Engineer: The target is a winged helix-turn-helix domain-containing protein from Bacteroidaceae: MYKAIIGENAGKVWRFLYGSTNHRSKFNEIKEGTGLSDTELATAIGWLARENKIQIDCEQQKGGDKTLYFYLMLNVYF

The starting nanobody, numbered sequentially along its chain, is: QVQLVESGGGLVQVGGSLRLSCVVSGSISKLHYIGWYRQAPGKRREMVADIYGNGVKFYAGSVKGRFTISRDNAKKTSYLQMNNVKPEDTGVYYCRLGYGRSYWGQGTQVTVSS

Folding the sequences together gives this model.
């Protein structure tokens, strides 16, 4: 039951990121764009990370601050 | 509270067209996620199309190329344009708003006749 819901939400996160500039976005942008709650988004991200479909990395912003971004792993070779 | 009302359903001939609307009311600022789902008698509710806050759209394979989802944030309305309808498109069509949780409309019946 819960796995099916998390998988569905992971699909939404994946589709949102696919259409985002550079296939990446910040947590709150993903949340707003998908309409998911914090818990739903966190579990969906965990699902995608478990499947090697997403990575998290830092980008430096103006003013020297670093921000976490969530990236799709579309071009990963096996 | 947030309410969703679907409309535009009815009887349509095979190969014809129909436009469904989902009007959202209540205290929300804009439509980010909107999904259209359908349920035929005796079947599970299935996603037909959805649109995300960044404008990305996705379609189920069975409707891709025939249906178009759109959103008008000024009117807080989503549309599902159904072209070249087939008998298998018969069912109750629901809209789903994602806004921190899911909100569902009561549905509108679409019946495709030969």
């Amino acid at each position: 039951m819960y796995k099916a819901i998390i998988g569905e939400n992971a699909g939404k996160v994946w589709r949102f990121l696919y259409g985002s500039t550079n296939h990446r976005s910040k947590f709150n942008e993903i949340k707003e764009g998908t309409g998911l709650s914090d818990t739903e988004l966190a579990t969906a991200i965990g699902w995608l990370a478990r499947e090697n479909k997403i990575q998290i990395d830092c980008e430096q912003q103006k003013g020297g601050d670093k921000t976490l971004y969530f990236y799709l792993m579309l071009n990963v070779y096996f | 509270q947030v309410q969703l009302v679907e409309s535009g359903g009815g009887l349509v001939q095979v190969g014809g067209s129909l436009r469904l609307s989902c009007v959202v009311s209540g205290s929300i600022s804009k439509l980010h996620y909107i999904g259209w789902y359908r349920q035929a008698p005796g079947k599970r509710r299935e996603m037909v199309a959805d649109i995300y806050g960044n404008g990305v759209k996705f379609y189920a394979g069975s409707v891709k190329g025939r249906f178009t989802i759109s959103r008008d944030n000024a009117k807080k309305t989503s549309y599902l344009q159904m072209n070249n309808v087939k008998p298998e498109d018969t069912g109750v069509y629901y809209c789903r708003l994602g806004y921190g949780r899911s909100y569902w409309g009561q549905g509108t019946q679409v019946t495709v006749s030969s």

Analyst: Everything said here about binding, structures and outcomes alike, is computed rather than measured.

Engineer: What happens with Y33H in the nanobody's CDR1 and R96D in CDR3?

Analyst: The candidate is predicted to bind worse. His33 keeps Tyr33's contacts with target Lys12 and Thr34. Asp96 gives up Arg96's salt bridge to target Glu8 and only grazes Lys12, perhaps being too short to pair with it. Binder Asn54 and Tyr99 also lose hydrogen bonds.

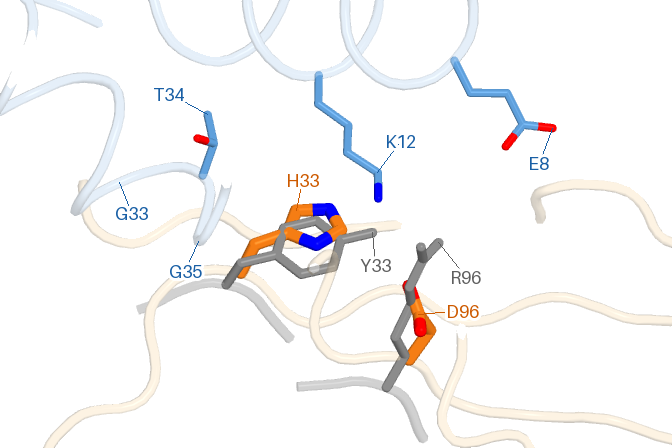
Y33H and R96D near target Glu8, Lys12 and Thr34, with old side chains gray, new ones orange and target residues blue. In every panel, a dashed line is a polar contact in that particular model; a bond that most other predictions lack is treated as absent in the text.

Engineer: How about N54R in CDR2?

Analyst: Predicted affinity is far lower. Asn54 rests against target Phe16 and hydrogen-bonds to its backbone and to Ser20. With arginine, no reliable binding arrangement emerges, which suggests that a long, charged side chain cannot replace this compact amide.

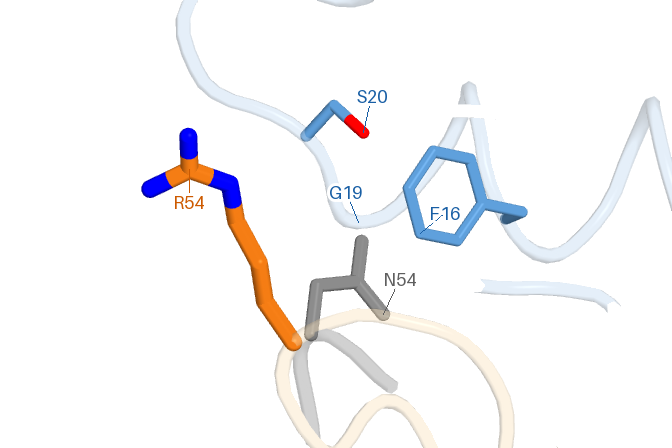
N54R overlaid on the working design's pose, near target Phe16 and Ser20.

Engineer: And N54W, with G98K in CDR3?

Analyst: This scores far below the working design, and the nanobody cannot be placed with confidence. Tryptophan removes Asn54's hydrogen-bonding amide, while lysine adds bulk and charge where Gly98 skims target Gly35. Either could be responsible.

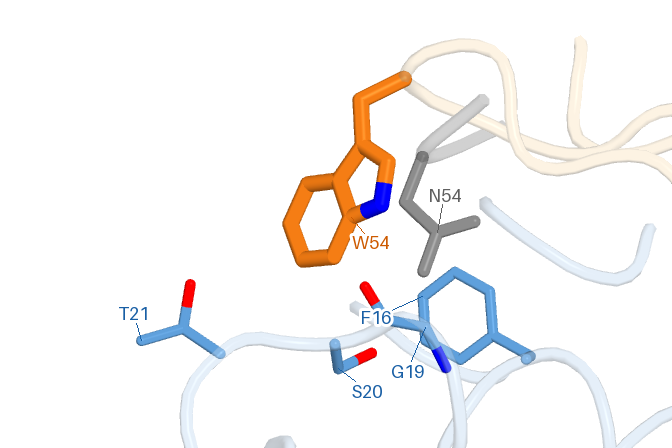
N54W overlaid on the working design's pose, beside target Phe16, Gly19 and Ser20.

Engineer: What do Y33L in CDR1 and Y52L in CDR2 do?

Analyst: The candidate is predicted to bind much more weakly. Both tyrosines lie against target Lys12 and Thr34, and Tyr52 also meets Arg15 and Phe16. The leucines yield no dependable pose, so hydrophobicity alone may not substitute for broad, flat rings.

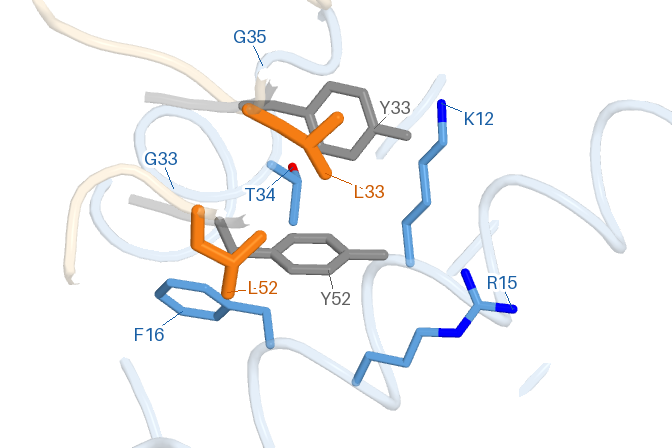
Y33L and Y52L overlaid on the working design's pose, with target Lys12, Arg15, Phe16 and Thr34.

Engineer: What about Y33G alone?

Analyst: Predicted binding is far worse. Glycine removes the whole side chain that covers target Lys12 and Thr34, and the arrangement of the complex becomes uncertain. As a single mutation, this points to Tyr33 as an anchor, though added loop flexibility could also matter.

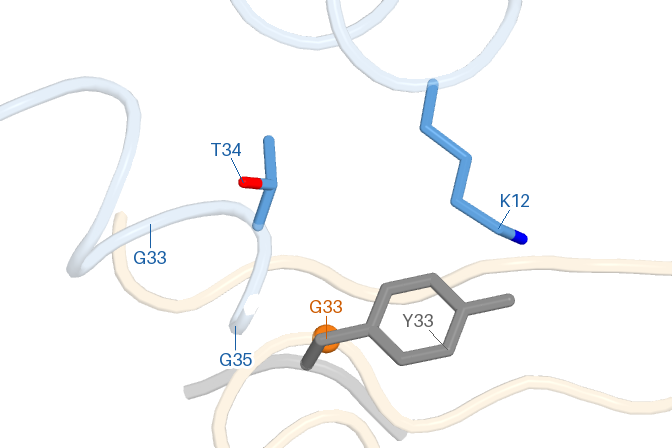
Y33G beside target Lys12 and Thr34.

Engineer: How does G100N in CDR3 fare?

Analyst: It is predicted to bind more tightly and becomes the working design. Asn100 retains Gly100's backbone hydrogen bond to target Gly35 and adds contact with Ser37. The small polar side chain seems to extend the interface along this target loop without disturbing the backbone pairing.

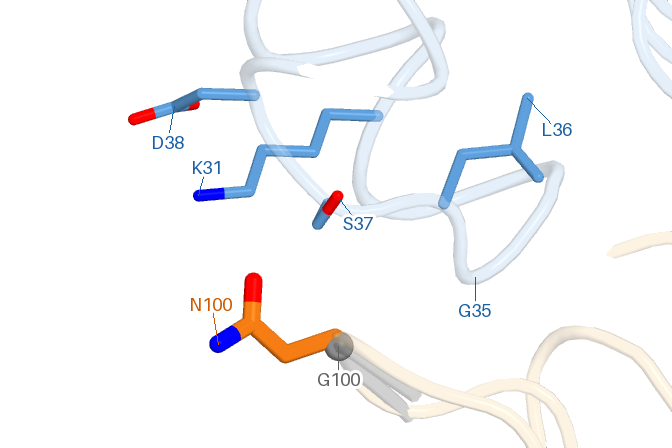
G100N with target Lys31, Gly35 and Ser37.

Engineer: What comes of Y52F and V56A, both in CDR2?

Analyst: The modelled interface improves, and both mutations are carried forward. Phe52 loses tyrosine's hydrogen bond to target Arg15 but still nestles among Lys12, Arg15, Phe16 and Thr34, suggesting that the ring matters more than the hydroxyl. Ala56 largely gives up valine's contact with target Gly19, while binder Phe58 gains contact with target Tyr18. Neither mutation can be credited separately.

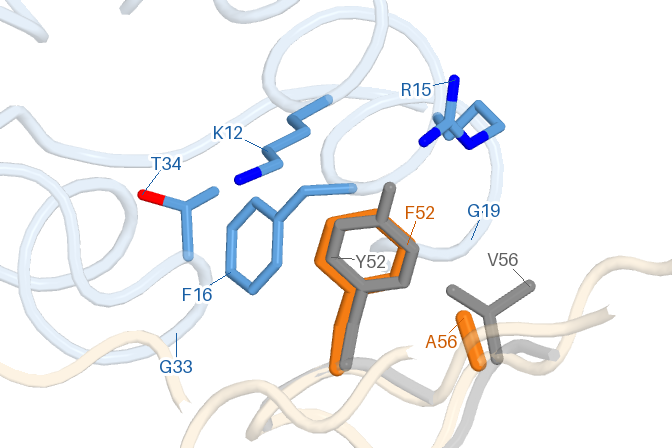
Y52F and V56A among target Lys12, Arg15, Phe16, Gly19 and Thr34.

Engineer: Staying in CDR2, what about F52Q with F58E?

Analyst: Predicted affinity is much lower, with no trustworthy pose. Both rings that contact target Arg15 are gone, including the one that reaches Tyr18. Glutamate could in principle pair with arginine, but these polar replacements apparently cannot make up for the lost aromatic surface.

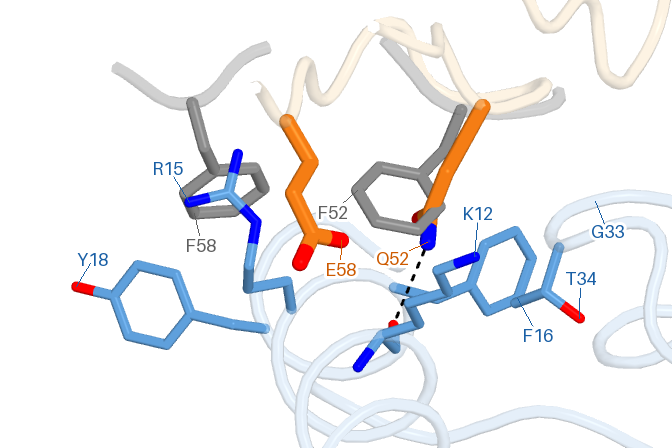
F52Q and F58E near target Arg15, Phe16 and Tyr18.

Engineer: And Y33V together with Y99V in CDR3?

Analyst: The modelled interface deteriorates sharply, and the nanobody shifts. Val33 scarcely reaches target Lys12 and Thr34. Val99 contacts target Asn9, Lys12 and Leu36 in place of Tyr99's backbone hydrogen bond to Gly35. Binder Lys30 gains a salt bridge to target Glu32, but binder Asn54 loses its hydrogen bonds and Phe52 leaves target Lys12. The new contacts seem a poor exchange.

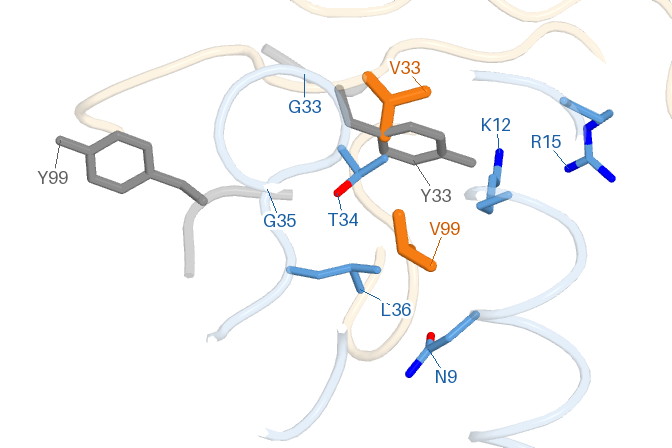
Y33V and Y99V with target Asn9, Lys12, Thr34 and Leu36.

Engineer: What is the result of D50Y in CDR2 plus G98R?

Analyst: This candidate is predicted to bind far worse and has no convincing placement. Tyrosine cannot reproduce Asp50's salt bridge to target Arg15, and arginine may crowd the spot where Gly98 brushes target Thr34 and Gly35.

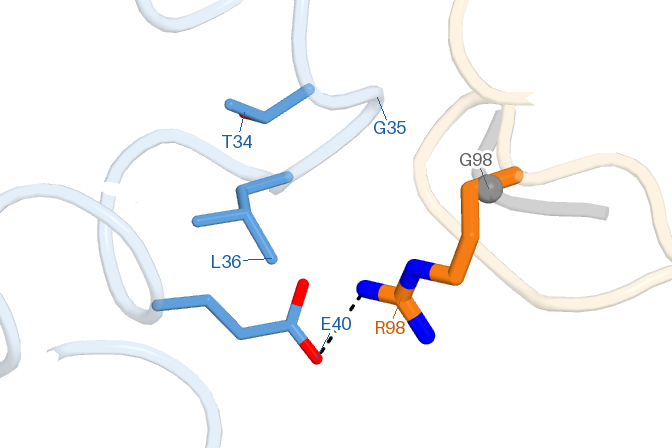
G98R near target Thr34, Gly35 and Glu40.

Engineer: How about H32N in CDR1 with G98L?

Analyst: Predicted affinity is about the same, so neither is kept. Where His32 leans on target Glu32, Asn32 also hydrogen-bonds to that residue's backbone and touches Gly33. Leu98 reaches target Lys12 and Gly35. Position 98 can evidently hold a side chain, but the added contacts leave the lack of improvement unexplained.

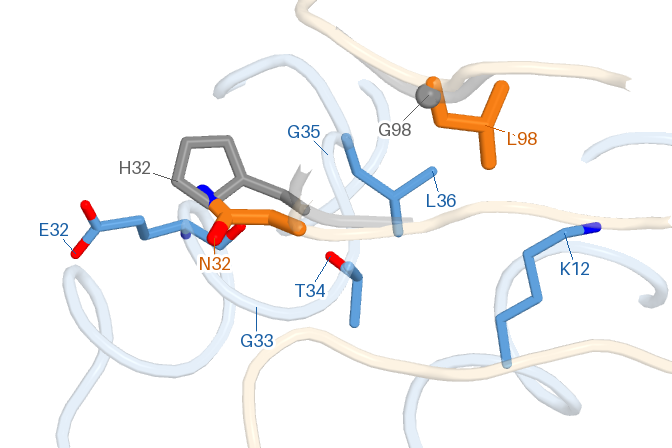
H32N and G98L beside target Lys12, Glu32, Gly33 and Gly35.

Engineer: What follows from Y33M with R101K in CDR3?

Analyst: The pair scores far below the working design, leaving the binding geometry unresolved. Flexible methionine replaces the ring against target Lys12 and Thr34. Arg101 only skims target Gly35 and lysine preserves its charge, so Y33M is the likelier cause, though it is not isolated.

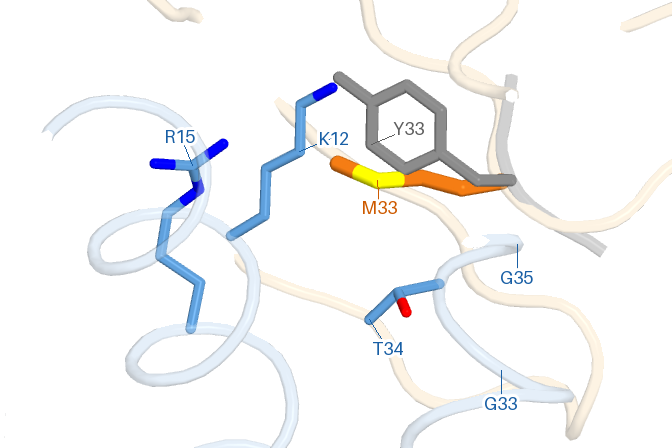
Y33M with target Lys12, Arg15 and Thr34.

Engineer: What about G55D in CDR2 and R96E in CDR3?

Analyst: Predicted affinity is higher, and both join the working design. Arg96 pairs with target Glu8 but sits close to positively charged Lys12. Glu96 instead forms a salt bridge with that lysine, plausibly turning repulsion into attraction. Its extra methylene may supply the reach that Asp96 lacks in the earlier candidate. Position 55 makes no consistent target contact before or after, although a contribution cannot be excluded.

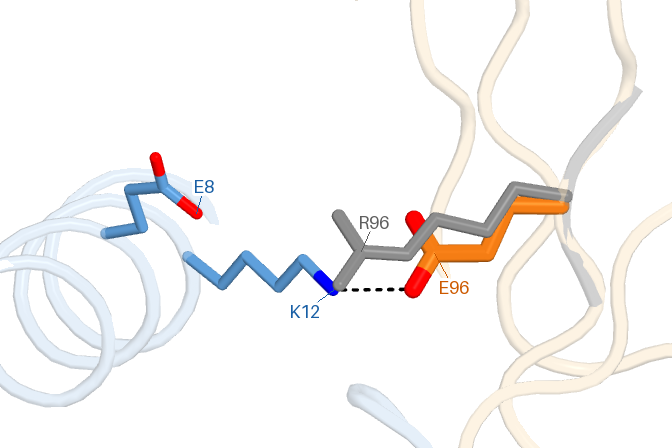
R96E with target Glu8 and Lys12.

Engineer: How does D50L do by itself?

Analyst: It is predicted to bind far more weakly. Leucine is roughly aspartate's size but cannot form the salt bridge to target Arg15, and no credible pose remains. Together with the D50Y candidate, this suggests that the negative charge matters.

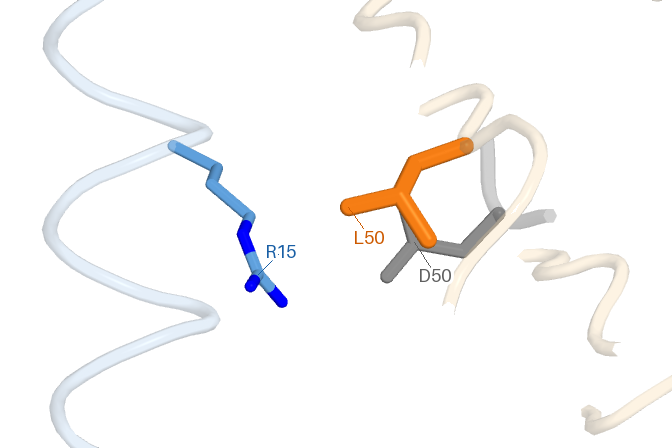
D50L beside target Arg15.

Engineer: And F52V with the reversion N100G?

Analyst: Predicted binding is much worse. Val52 still touches target Arg15 and Phe16 but misses Lys12 and Thr34, and nearby binder Asn54 loses its hold on target Phe16 and Ser20. Gly100 keeps the backbone bond to target Gly35, but lacks the Ser37 contact and the hydrogen bond to Lys31 that Asn100 makes in the working design.

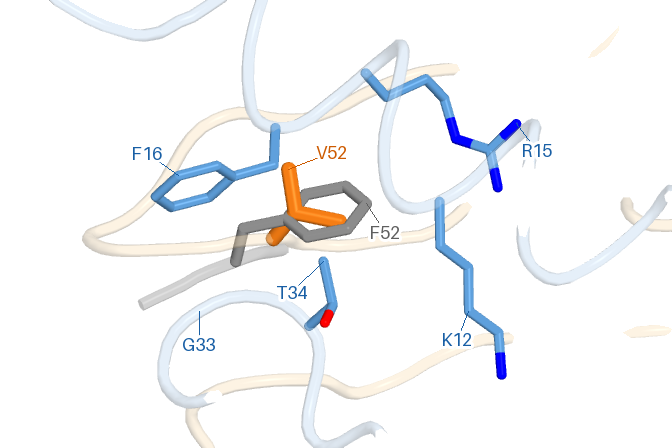
F52V among target Lys12, Arg15, Phe16 and Thr34.

Engineer: What if H32N is paired with F58E?

Analyst: That scores far below the working design, with no well-defined complex. It replaces His32, which contacts target Glu32, and the Phe58 ring lying against target Arg15 and Tyr18. Since H32N is tolerated alongside G98L, suspicion falls mainly on F58E.

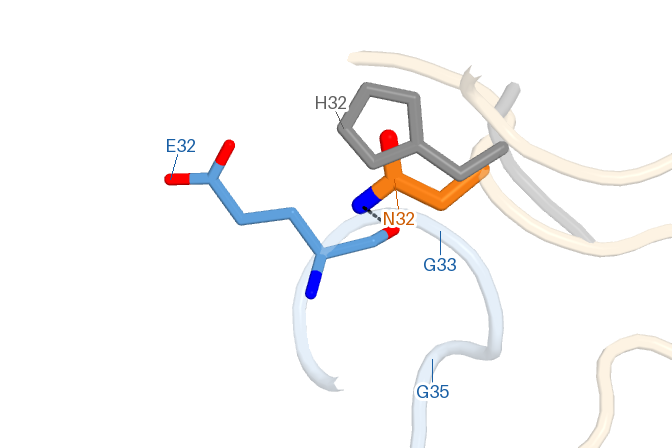
H32N near target Glu32, Gly33 and Gly35.

Engineer: What do F52M and N100P give?

Analyst: The modelled interface deteriorates greatly. Like valine, Met52 reaches target Arg15 and Phe16 but not Lys12 or Thr34. Pro100 loses asparagine's contacts with target Lys31, Gly35 and Ser37, possibly because proline constrains the loop and has no backbone hydrogen to donate. A new contact between binder Tyr99 and target Glu32 does not compensate.

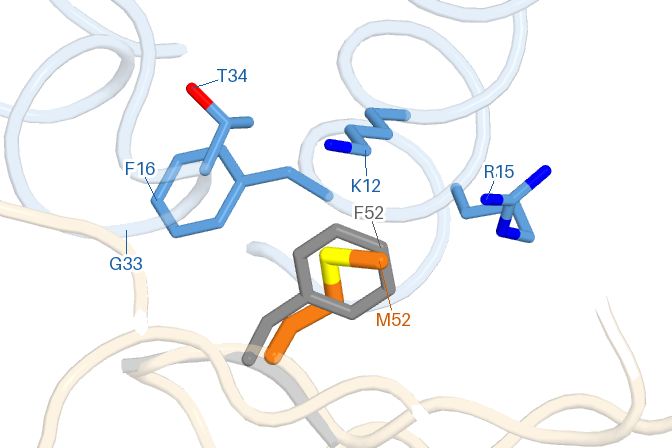
F52M with target Lys12, Arg15, Phe16 and Thr34.

Engineer: How about Y33T with F52R?

Analyst: Predicted affinity is far lower, and the nanobody's position is uncertain. Both rings against target Lys12 and Thr34 disappear, and Arg52 would bring positive charge close to target Lys12 and Arg15, probably adding repulsion.

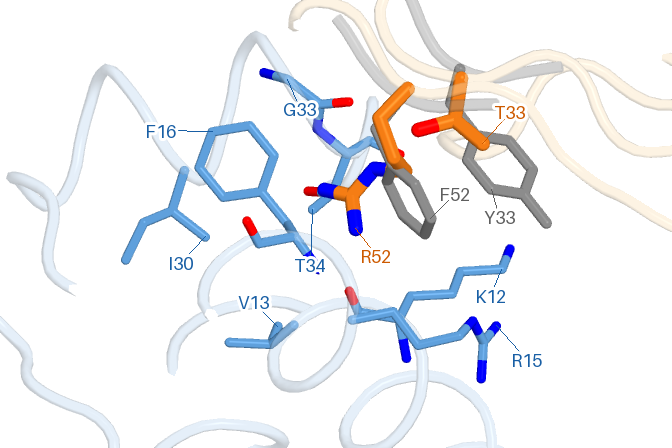
Y33T and F52R overlaid on the working design's pose, near target Lys12, Arg15, Phe16 and Thr34.

Engineer: Which design comes out best overall?

Analyst: The one carrying Y52F, G55D, V56A, R96E and G100N. It is predicted to bind far better than the start, with a confidently modelled interface: QVQLVESGGGLVQVGGSLRLSCVVSGSISKLHYIGWYRQAPGKRREMVADIFGNDAKFYAGSVKGRFTISRDNAKKTSYLQMNNVKPEDTGVYYCELGYNRSYWGQGTQVTVSS

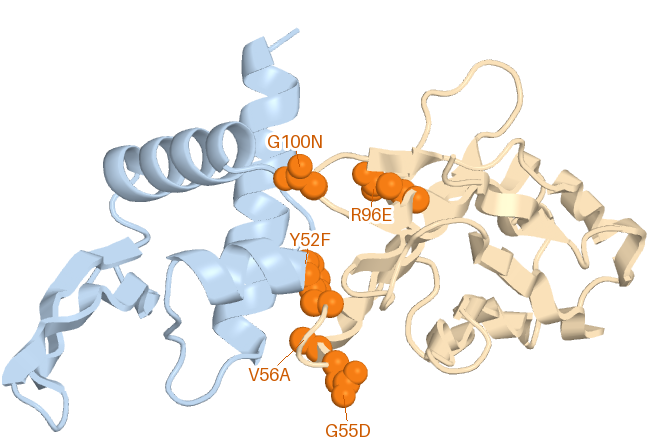
The whole final complex, with the target pale blue, the binder pale orange and the mutated side chains as orange spheres.

Engineer: What does this target want from a binder?

Analyst: The predictions favor aromatic rings at binder positions 33, 52 and 58, covering target Lys12, Arg15, Phe16, Tyr18 and Thr34. They also favor acidic partners for the target's positive charges: Asp50 for Arg15 and Glu96 for Lys12.

Around these, compact amides appear to suit the binder's hydrogen-bonding positions, with Asn54 meeting target Phe16 and Ser20, and Asn100 meeting target Lys31. Backbone hydrogen bonds join binder Gly53 to target Gly33, and binder Tyr99 and Asn100 to target Gly35. Binder positions 32 and 98 seem to allow some variation.

The predictions argue against replacing the rings with nonaromatic side chains, neutralizing Asp50, putting a bulky residue at position 54, or introducing proline at 100, though several of these warnings rest on paired mutations.